# Fitting an antibody to a bacterial monooxygenase

An aspartate on a loop, just ahead of a proline, puts a negative charge between the helices and the strand that make up this binding site. The target is a bacterial antibiotic biosynthesis monooxygenase, or possibly one domain of it, and the binder is an antibody Fv.

Target sequence: MTIDRGILALLEAKPGKGEELAAFLEQGRALAAAEEGTVTWYAFKVSDTTYGIFDTFANEDGRQAHLTGAIPTALGNVAPDLLATDPDIRPVDVIAVK

Starting design: VH: QVQLQQSDAELVKPGASVKISCKASGYNFTRNAYHWVKQKPEQGLEWIGYIFPRFDIIKYNEKFKGKATLTADKSSSTAYMQLNSLTSEDSAVYFCKMQYRDYWGQGTTLTVSS VL: DIVMTQSQKFMSTSLGNRVSVTCKASQNIQFLLAWFQQKPGQSPKTLIYSATKRKSGVPDRFTGSGSGTDFTLTINNVQSEDLAEYFCQQFLSNPFTFGGGTKLEIK

A model of the two together, with the target as the first chain:
Amino acid sequence: MTIDRGILALLEAKPGKGEELAAFLEQGRALAAAEEGTVTWYAFKVSDTTYGIFDTFANEDGRQAHLTGAIPTALGNVAPDLLATDPDIRPVDVIAVK
Amino acid sequence: QVQLQQSDAELVKPGASVKISCKASGYNFTRNAYHWVKQKPEQGLEWIGYIFPRFDIIKYNEKFKGKATLTADKSSSTAYMQLNSLTSEDSAVYFCKMQYRDYWGQGTTLTVSS
Amino acid sequence: DIVMTQSQKFMSTSLGNRVSVTCKASQNIQFLLAWFQQKPGQSPKTLIYSATKRKSGVPDRFTGSGSGTDFTLTINNVQSEDLAEYFCQQFLSNPFTFGGGTKLEIK
């Protein structure tokens, strides 16, 4: 299995909403664990207001399933209350994995 | 302000096609996905499908495959839904909706009269 | 497809009463359910997301409960502006299906 693609999603919280966003991302872990095509999934904090998700896939079917799955939909429901801007979703090519 | 503006109501004959538009303004069109929903009073709401213009993703509820065709024009920030081979069962209000924002279009009423 | 069932198509109540709208999923959808309100002549709007989380700006008399397969929207102290139709929608898998709707009337 070759892990050769991923998604980097950057999430900017509204002032004072970082902890609520972090709690939402923790709930996302169970949804990610149920996604057969998602090989790795990380939710992370950069600063009090900057968070993100990095995930990886072995093929495009897995990436497409994730992009159309439960996590992006749930994010869409919370975004108006928690995010200062729309999610910044970036497809990536994975250059190296150890 | 973020806004979804749909095209005007349509009155059409059976067998025709119609193309409903949903124009996004006040925001970056390609950073979102656009869902389409059908509403009939006796049948409630039905999810038709969505389009994610940035990734060229189009997914349909299998019930609407062949009936609906979703497209998008990035240069005009407009999502489209074409409905083919219209019958009276297609008479409904059709909504577009953003995935990452809680914005619905105002709805487009389609009347297919025999 | 995941079937979402709202068994009560119509409910009548009086101002100030408490009403509960139910929604049942044909399989476990975890917390991936939203409740929408649609007033006559308007587009739907979100009341509750993630089964229990009230959207900002929604009065606290609206509460969502449940997880898995059984979900409830409760309206305490019903007001005249609550005259609407209420829908659930699941977000676990395509197609993202709605319940059939429950129309609340004030008698």

All structures are computed, and each change in binding reflects how a prediction rates the variant's interface, not a measurement. Binder residues are labelled VH or VL, and numbering is sequential along each chain rather than by an antibody scheme.

At the start, that aspartate, target Asp86, forms a salt bridge with VH Arg101. CDR-H2 covers target Leu67, Ile89 and Pro91, while VL lies against helical residues that include target Leu31, Asn77 and Asp81. Each design is made from, and compared with, the best so far, called the baseline.

## CDR-H3 and the helical face

VH Y100R scores far below the baseline. The original tyrosine, in CDR-H3, rests against target Pro72, Pro87 and Ile89, a nonpolar patch that suits a ring. With arginine, the complex cannot be placed reliably. A long, positively charged side chain may fit this patch poorly, though there are no dependable new contacts to confirm it.

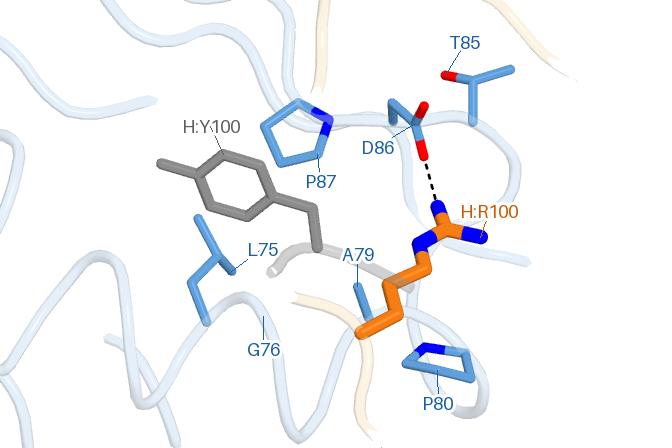
VH Y100R near target Gly76, Asp86 and Pro87, with the old side chain gray, the new one orange and target residues blue. In every panel, a dashed line is a polar contact in that particular model; the description keeps to bonds found in a majority of the models.

VL L32F, in CDR-L1, scores about level with the baseline and is not kept. Leucine touches target Leu31 and Ala70, whereas phenylalanine touches Leu31 and Ala74. Elsewhere, VH Tyr50 gains a hydrogen bond to the backbone of target Leu67. The ring seems to trade one small hydrophobic contact for another.

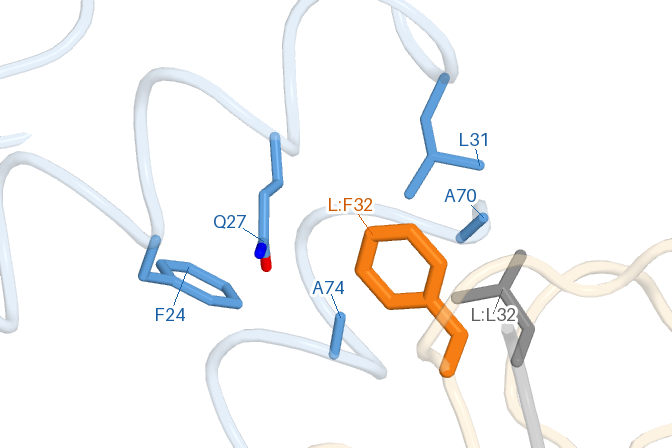
VL L32F beside target Leu31, Ala70 and Ala74.

The design VH R54F/Y100G is expected to be a much weaker binder. In the baseline, VH Arg54 of CDR-H2 hydrogen-bonds to the backbone of target Ile89, a residue that VH Tyr100 also touches. A phenylalanine side chain cannot make that bond, and glycine leaves nothing to fill the tyrosine's space. No trustworthy arrangement emerges, and the two effects cannot be separated.

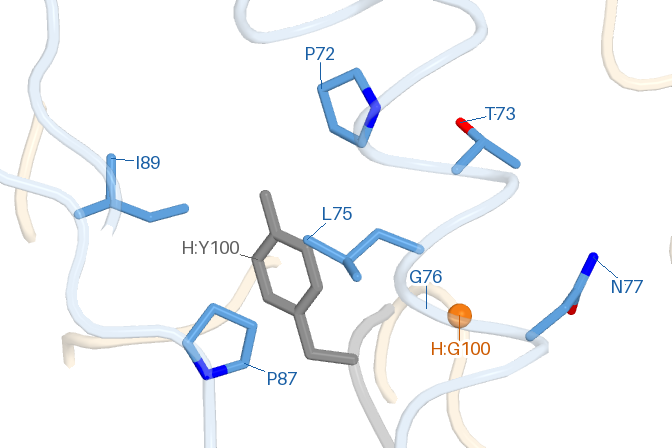
VH Y100G, laid onto the baseline pose, near target Pro72, Pro87 and Ile89.

With the framework substitution VL Y49M, predicted binding is essentially unchanged. Methionine keeps the tyrosine's contacts with target Asn77 and Val78 and reaches Asp81, while VL Phe96 picks up target Thr73. A flexible nonpolar chain can apparently stand in for the ring, but the baseline keeps its tyrosine.

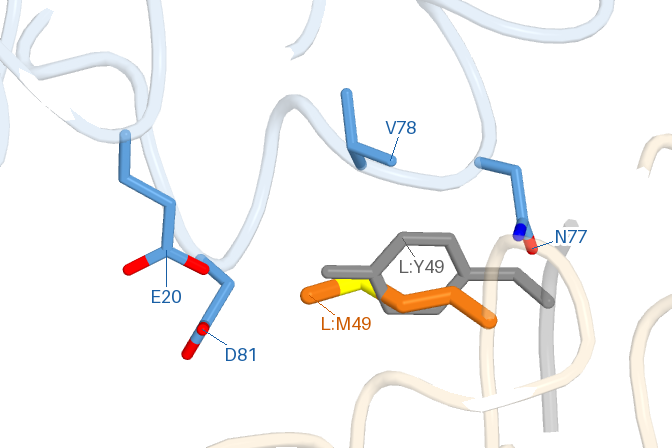
VL Y49M with target Glu20, Asn77, Val78 and Asp81.

VL Y49K/F91E scores far below the baseline. VL Tyr49 normally lies on target Asn77 and Val78, and VL Phe91, in CDR-L3, on target Thr73. With both rings replaced by charges, the binder's position becomes uncertain. Burying charged groups costs them their contact with water, a plausible penalty for either substitution.

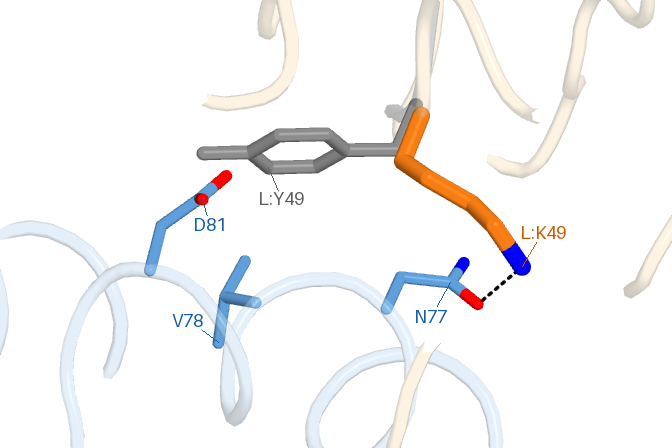
VL Y49K beside target Asn77, Val78 and Asp81.

VL F31Y/L32Y is expected to bind about as well as the baseline, which stays in place. VL Phe31 touches target Gln27, but tyrosine there finds no consistent partner. VL Tyr32 keeps target Leu31 and exchanges Ala70 for Ala74. Hydrogen bonds also appear from VH Tyr50 to the target Leu67 backbone and from VL Tyr49 to target Glu20, so extra bonds need not mean a net gain.

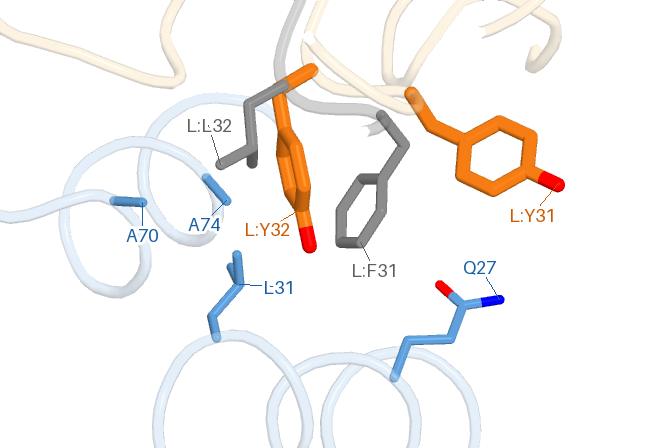
VL F31Y/L32Y near target Gln27, Leu31, Ala70 and Ala74.

VH Y100P is expected to be a weaker binder. Proline touches only target Gly76, giving up the tyrosine's contacts with Pro72, Pro87 and Ile89. A new hydrogen bond between VH Gln99 and target Asn77 apparently does not compensate. Proline's short reach and constrained backbone may both contribute.

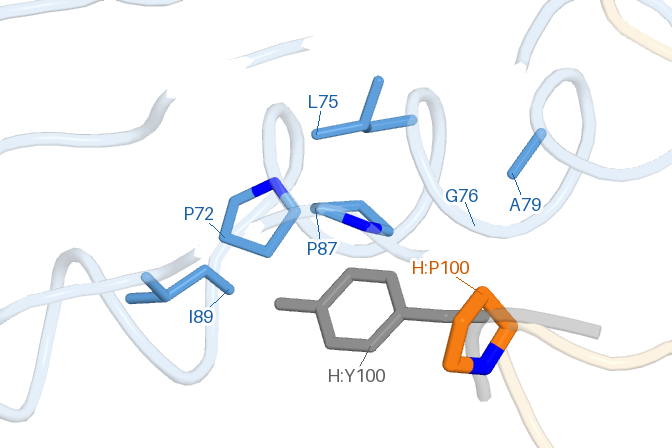
VH Y100P among target Pro72, Gly76, Pro87 and Ile89.

Combining VH Y100S with VL Q30K gives a design that scores far below the baseline. Serine is probably too short to span the tyrosine's patch, while VL Gln30, in CDR-L1, only grazes target Ala30 and Leu31 to begin with. Earlier results cast suspicion on the VH substitution, but it is not isolated here and the modelled complex is unreliable.

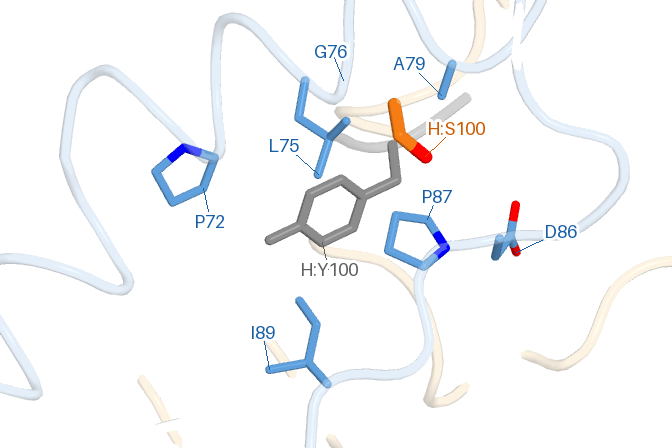
VH Y100S, superimposed on the baseline pose, near target Pro72, Pro87 and Ile89.

## CDR-L2 and CDR-H2 at opposite edges

VL S56K, in CDR-L2, scores on a par with the baseline and is set aside. Serine and lysine both hydrogen-bond to target Asp81 through their own backbone, which probably explains why exchanging the side chain matters so little.

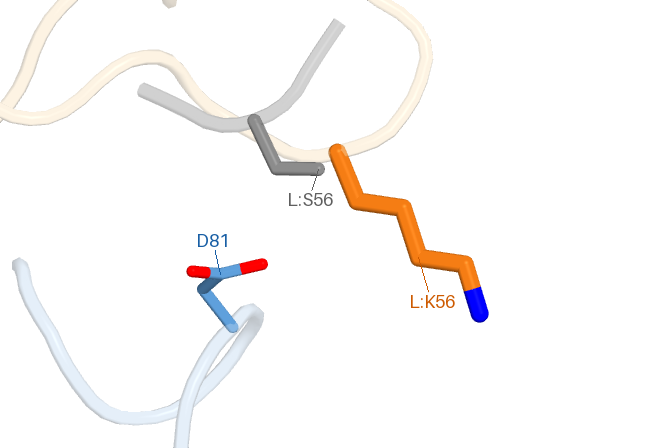
VL S56K next to target Asp81.

VH R54Y scores above the starting design and becomes the baseline. The arginine's hydrogen bond to the target Ile89 backbone gives way to tyrosine packing against target Pro91. Aromatic rings often sit well against proline, and that pairing may suit this strand better than a bond made by a flexible, charged side chain.

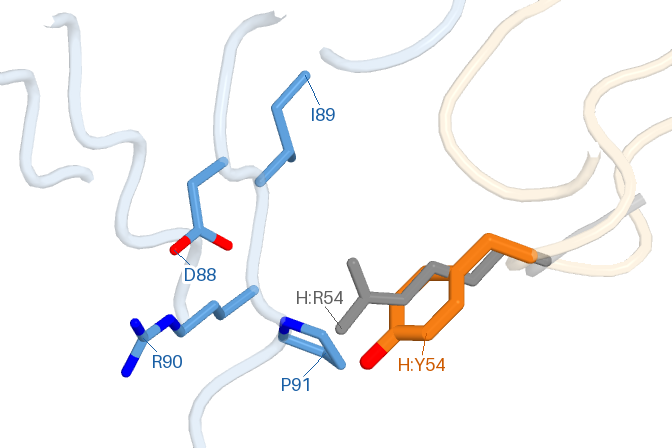
VH R54Y along target Asp88, Ile89, Arg90 and Pro91.

## VL against the helices

On this baseline, VL L32Y is expected to be a weaker binder. Leucine touches target Leu31, and tyrosine keeps that contact while adding Ala74, so the contacts do not explain the decline. The same substitution is neutral alongside VL F31Y in the starting design, suggesting that its effect depends on its surroundings.

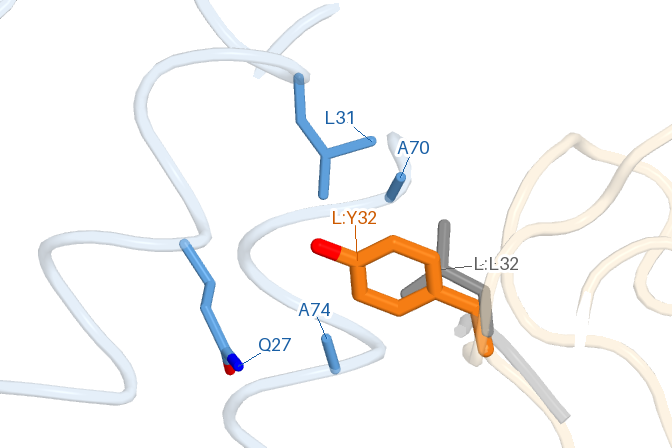
VL L32Y facing target Gln27, Leu31, Ala70 and Ala74.

VL F31W scores much the same as the baseline and is not carried forward. Phenylalanine touches target Gln27, while the larger tryptophan also spreads over Phe24, Leu31 and Ala74. There seems to be room for the bigger ring, but covering more surface brings no predicted benefit.

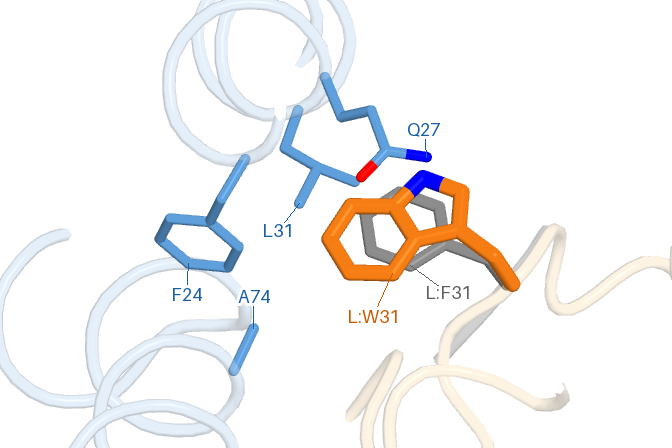
VL F31W with target Phe24, Gln27, Leu31 and Ala74.

VL K55R, in CDR-L2, is expected to be a much stronger binder, and the substitution joins VH R54Y in the baseline. Lysine only brushes target Pro80 and Asp81. Arginine lies against Pro80, forms a salt bridge with Asp81 and hydrogen-bonds to the backbone of target Asn77. Since the charge is unchanged, the gain probably comes from the longer reach and flat guanidinium group, which can engage several partners at once.

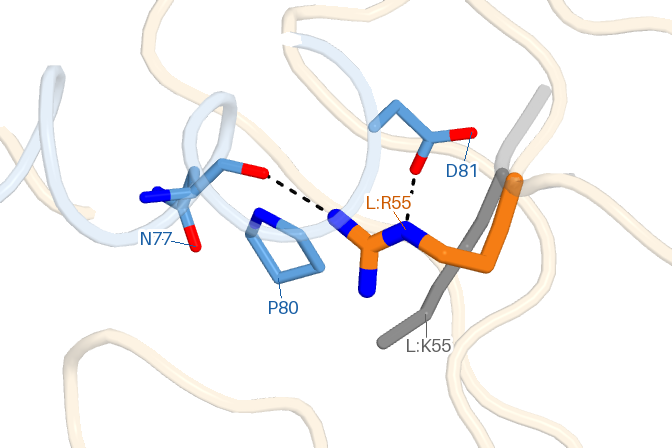
VL K55R beside target Asn77, Pro80 and Asp81.

VL L32D/Y49I scores far below this baseline. Beforehand, VL Leu32 sits on target Leu31 and Ala74, and VL Tyr49 on target Asn77, Val78 and Asp81. The variant docks differently, with its aspartate salt-bridged to target Lys14 and Lys17 and its isoleucine lacking any lasting contact. A charge facing a hydrophobic patch may drive the move, although either substitution could contribute.

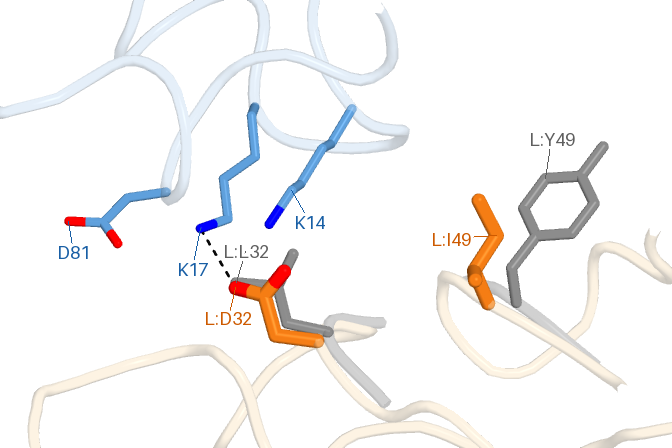
VL L32D/Y49I, with the baseline binder laid onto the variant's pose, near target Lys14, Lys17 and Asp81.

## CDR-H3 and CDR-L3

Combining VH Y100E with VL N94T gives a design that scores above the baseline, and both substitutions are kept. In the baseline, VH Tyr100 now touches target Leu75, Gly76, Ala79 and Pro87, of which glutamate retains Gly76 and Pro87. VL position 94, in CDR-L3, has no stable target contact before or after. VH Gln99 gains target Gly76, while VL Tyr49 and VL Phe91 lose target Asn77.

These contacts do not readily explain the gain, and neither substitution can be credited alone. Still, a ring at VH position 100 is evidently dispensable in this setting. Glutamate may be long enough to keep useful contact with target Pro87, but it is tried on a different baseline from the other replacements.

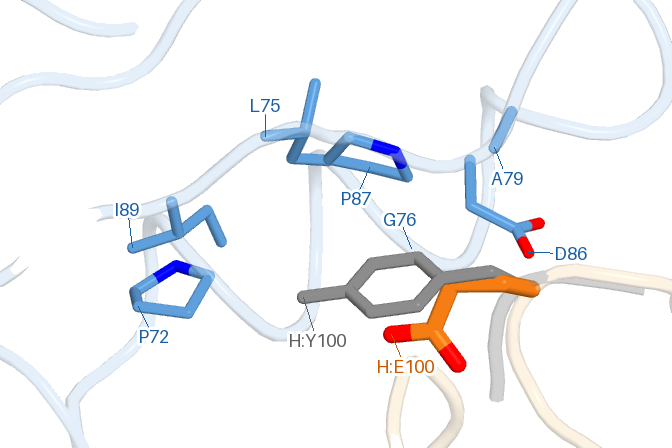
VH Y100E among target Leu75, Gly76, Ala79 and Pro87.

## The whole interface

The best design carries VH R54Y/Y100E and VL K55R/N94T. It is expected to be a much stronger binder than the starting design, and its interface is predicted with confidence.

Final design: VH: QVQLQQSDAELVKPGASVKISCKASGYNFTRNAYHWVKQKPEQGLEWIGYIFPYFDIIKYNEKFKGKATLTADKSSSTAYMQLNSLTSEDSAVYFCKMQERDYWGQGTTLTVSS VL: DIVMTQSQKFMSTSLGNRVSVTCKASQNIQFLLAWFQQKPGQSPKTLIYSATKRRSGVPDRFTGSGSGTDFTLTINNVQSEDLAEYFCQQFLSTPFTFGGGTKLEIK

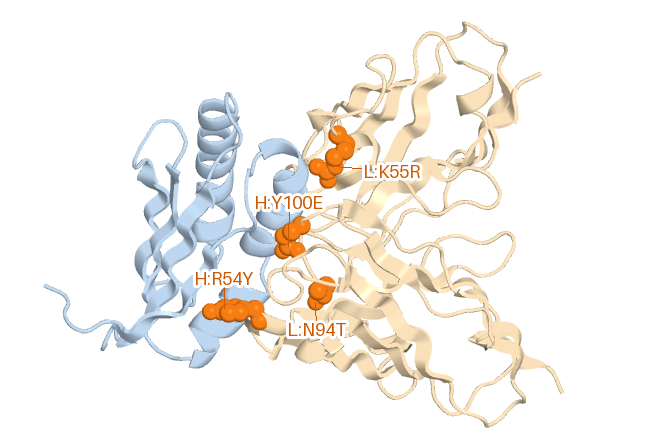
The final complex, with the target pale blue, the binder pale orange and side chains that differ from the start as orange spheres.

The predictions favor an arginine for each of two target aspartates. VL Arg55 meets Asp81 and brings the clearest gain from a single substitution, while VH Arg101, never varied, meets Asp86. On the strand side, VH Phe55 covers target Leu67, Ile89 and Pro91. Tyrosine is preferred to arginine at VH position 54, although it is not among the final model's main contacts.

Along the helices, the favored side chains are largely nonpolar: phenylalanine or tryptophan at VL 31, leucine or perhaps phenylalanine at VL 32, and tyrosine or methionine at VL 49, with VL Phe91 and VL Phe96 on target Thr73. VL 56 works through its backbone and accepts serine or lysine. VH 100 does best with a side chain that reaches target Pro87, either tyrosine or, together with VL N94T, glutamate.

The predictions disfavor arginine or proline at VH 100, along with the paired substitutions that put glycine or serine there. They also argue against VL L32Y alone, and against combinations that bring charges into the packing positions VL 32, 49 and 91.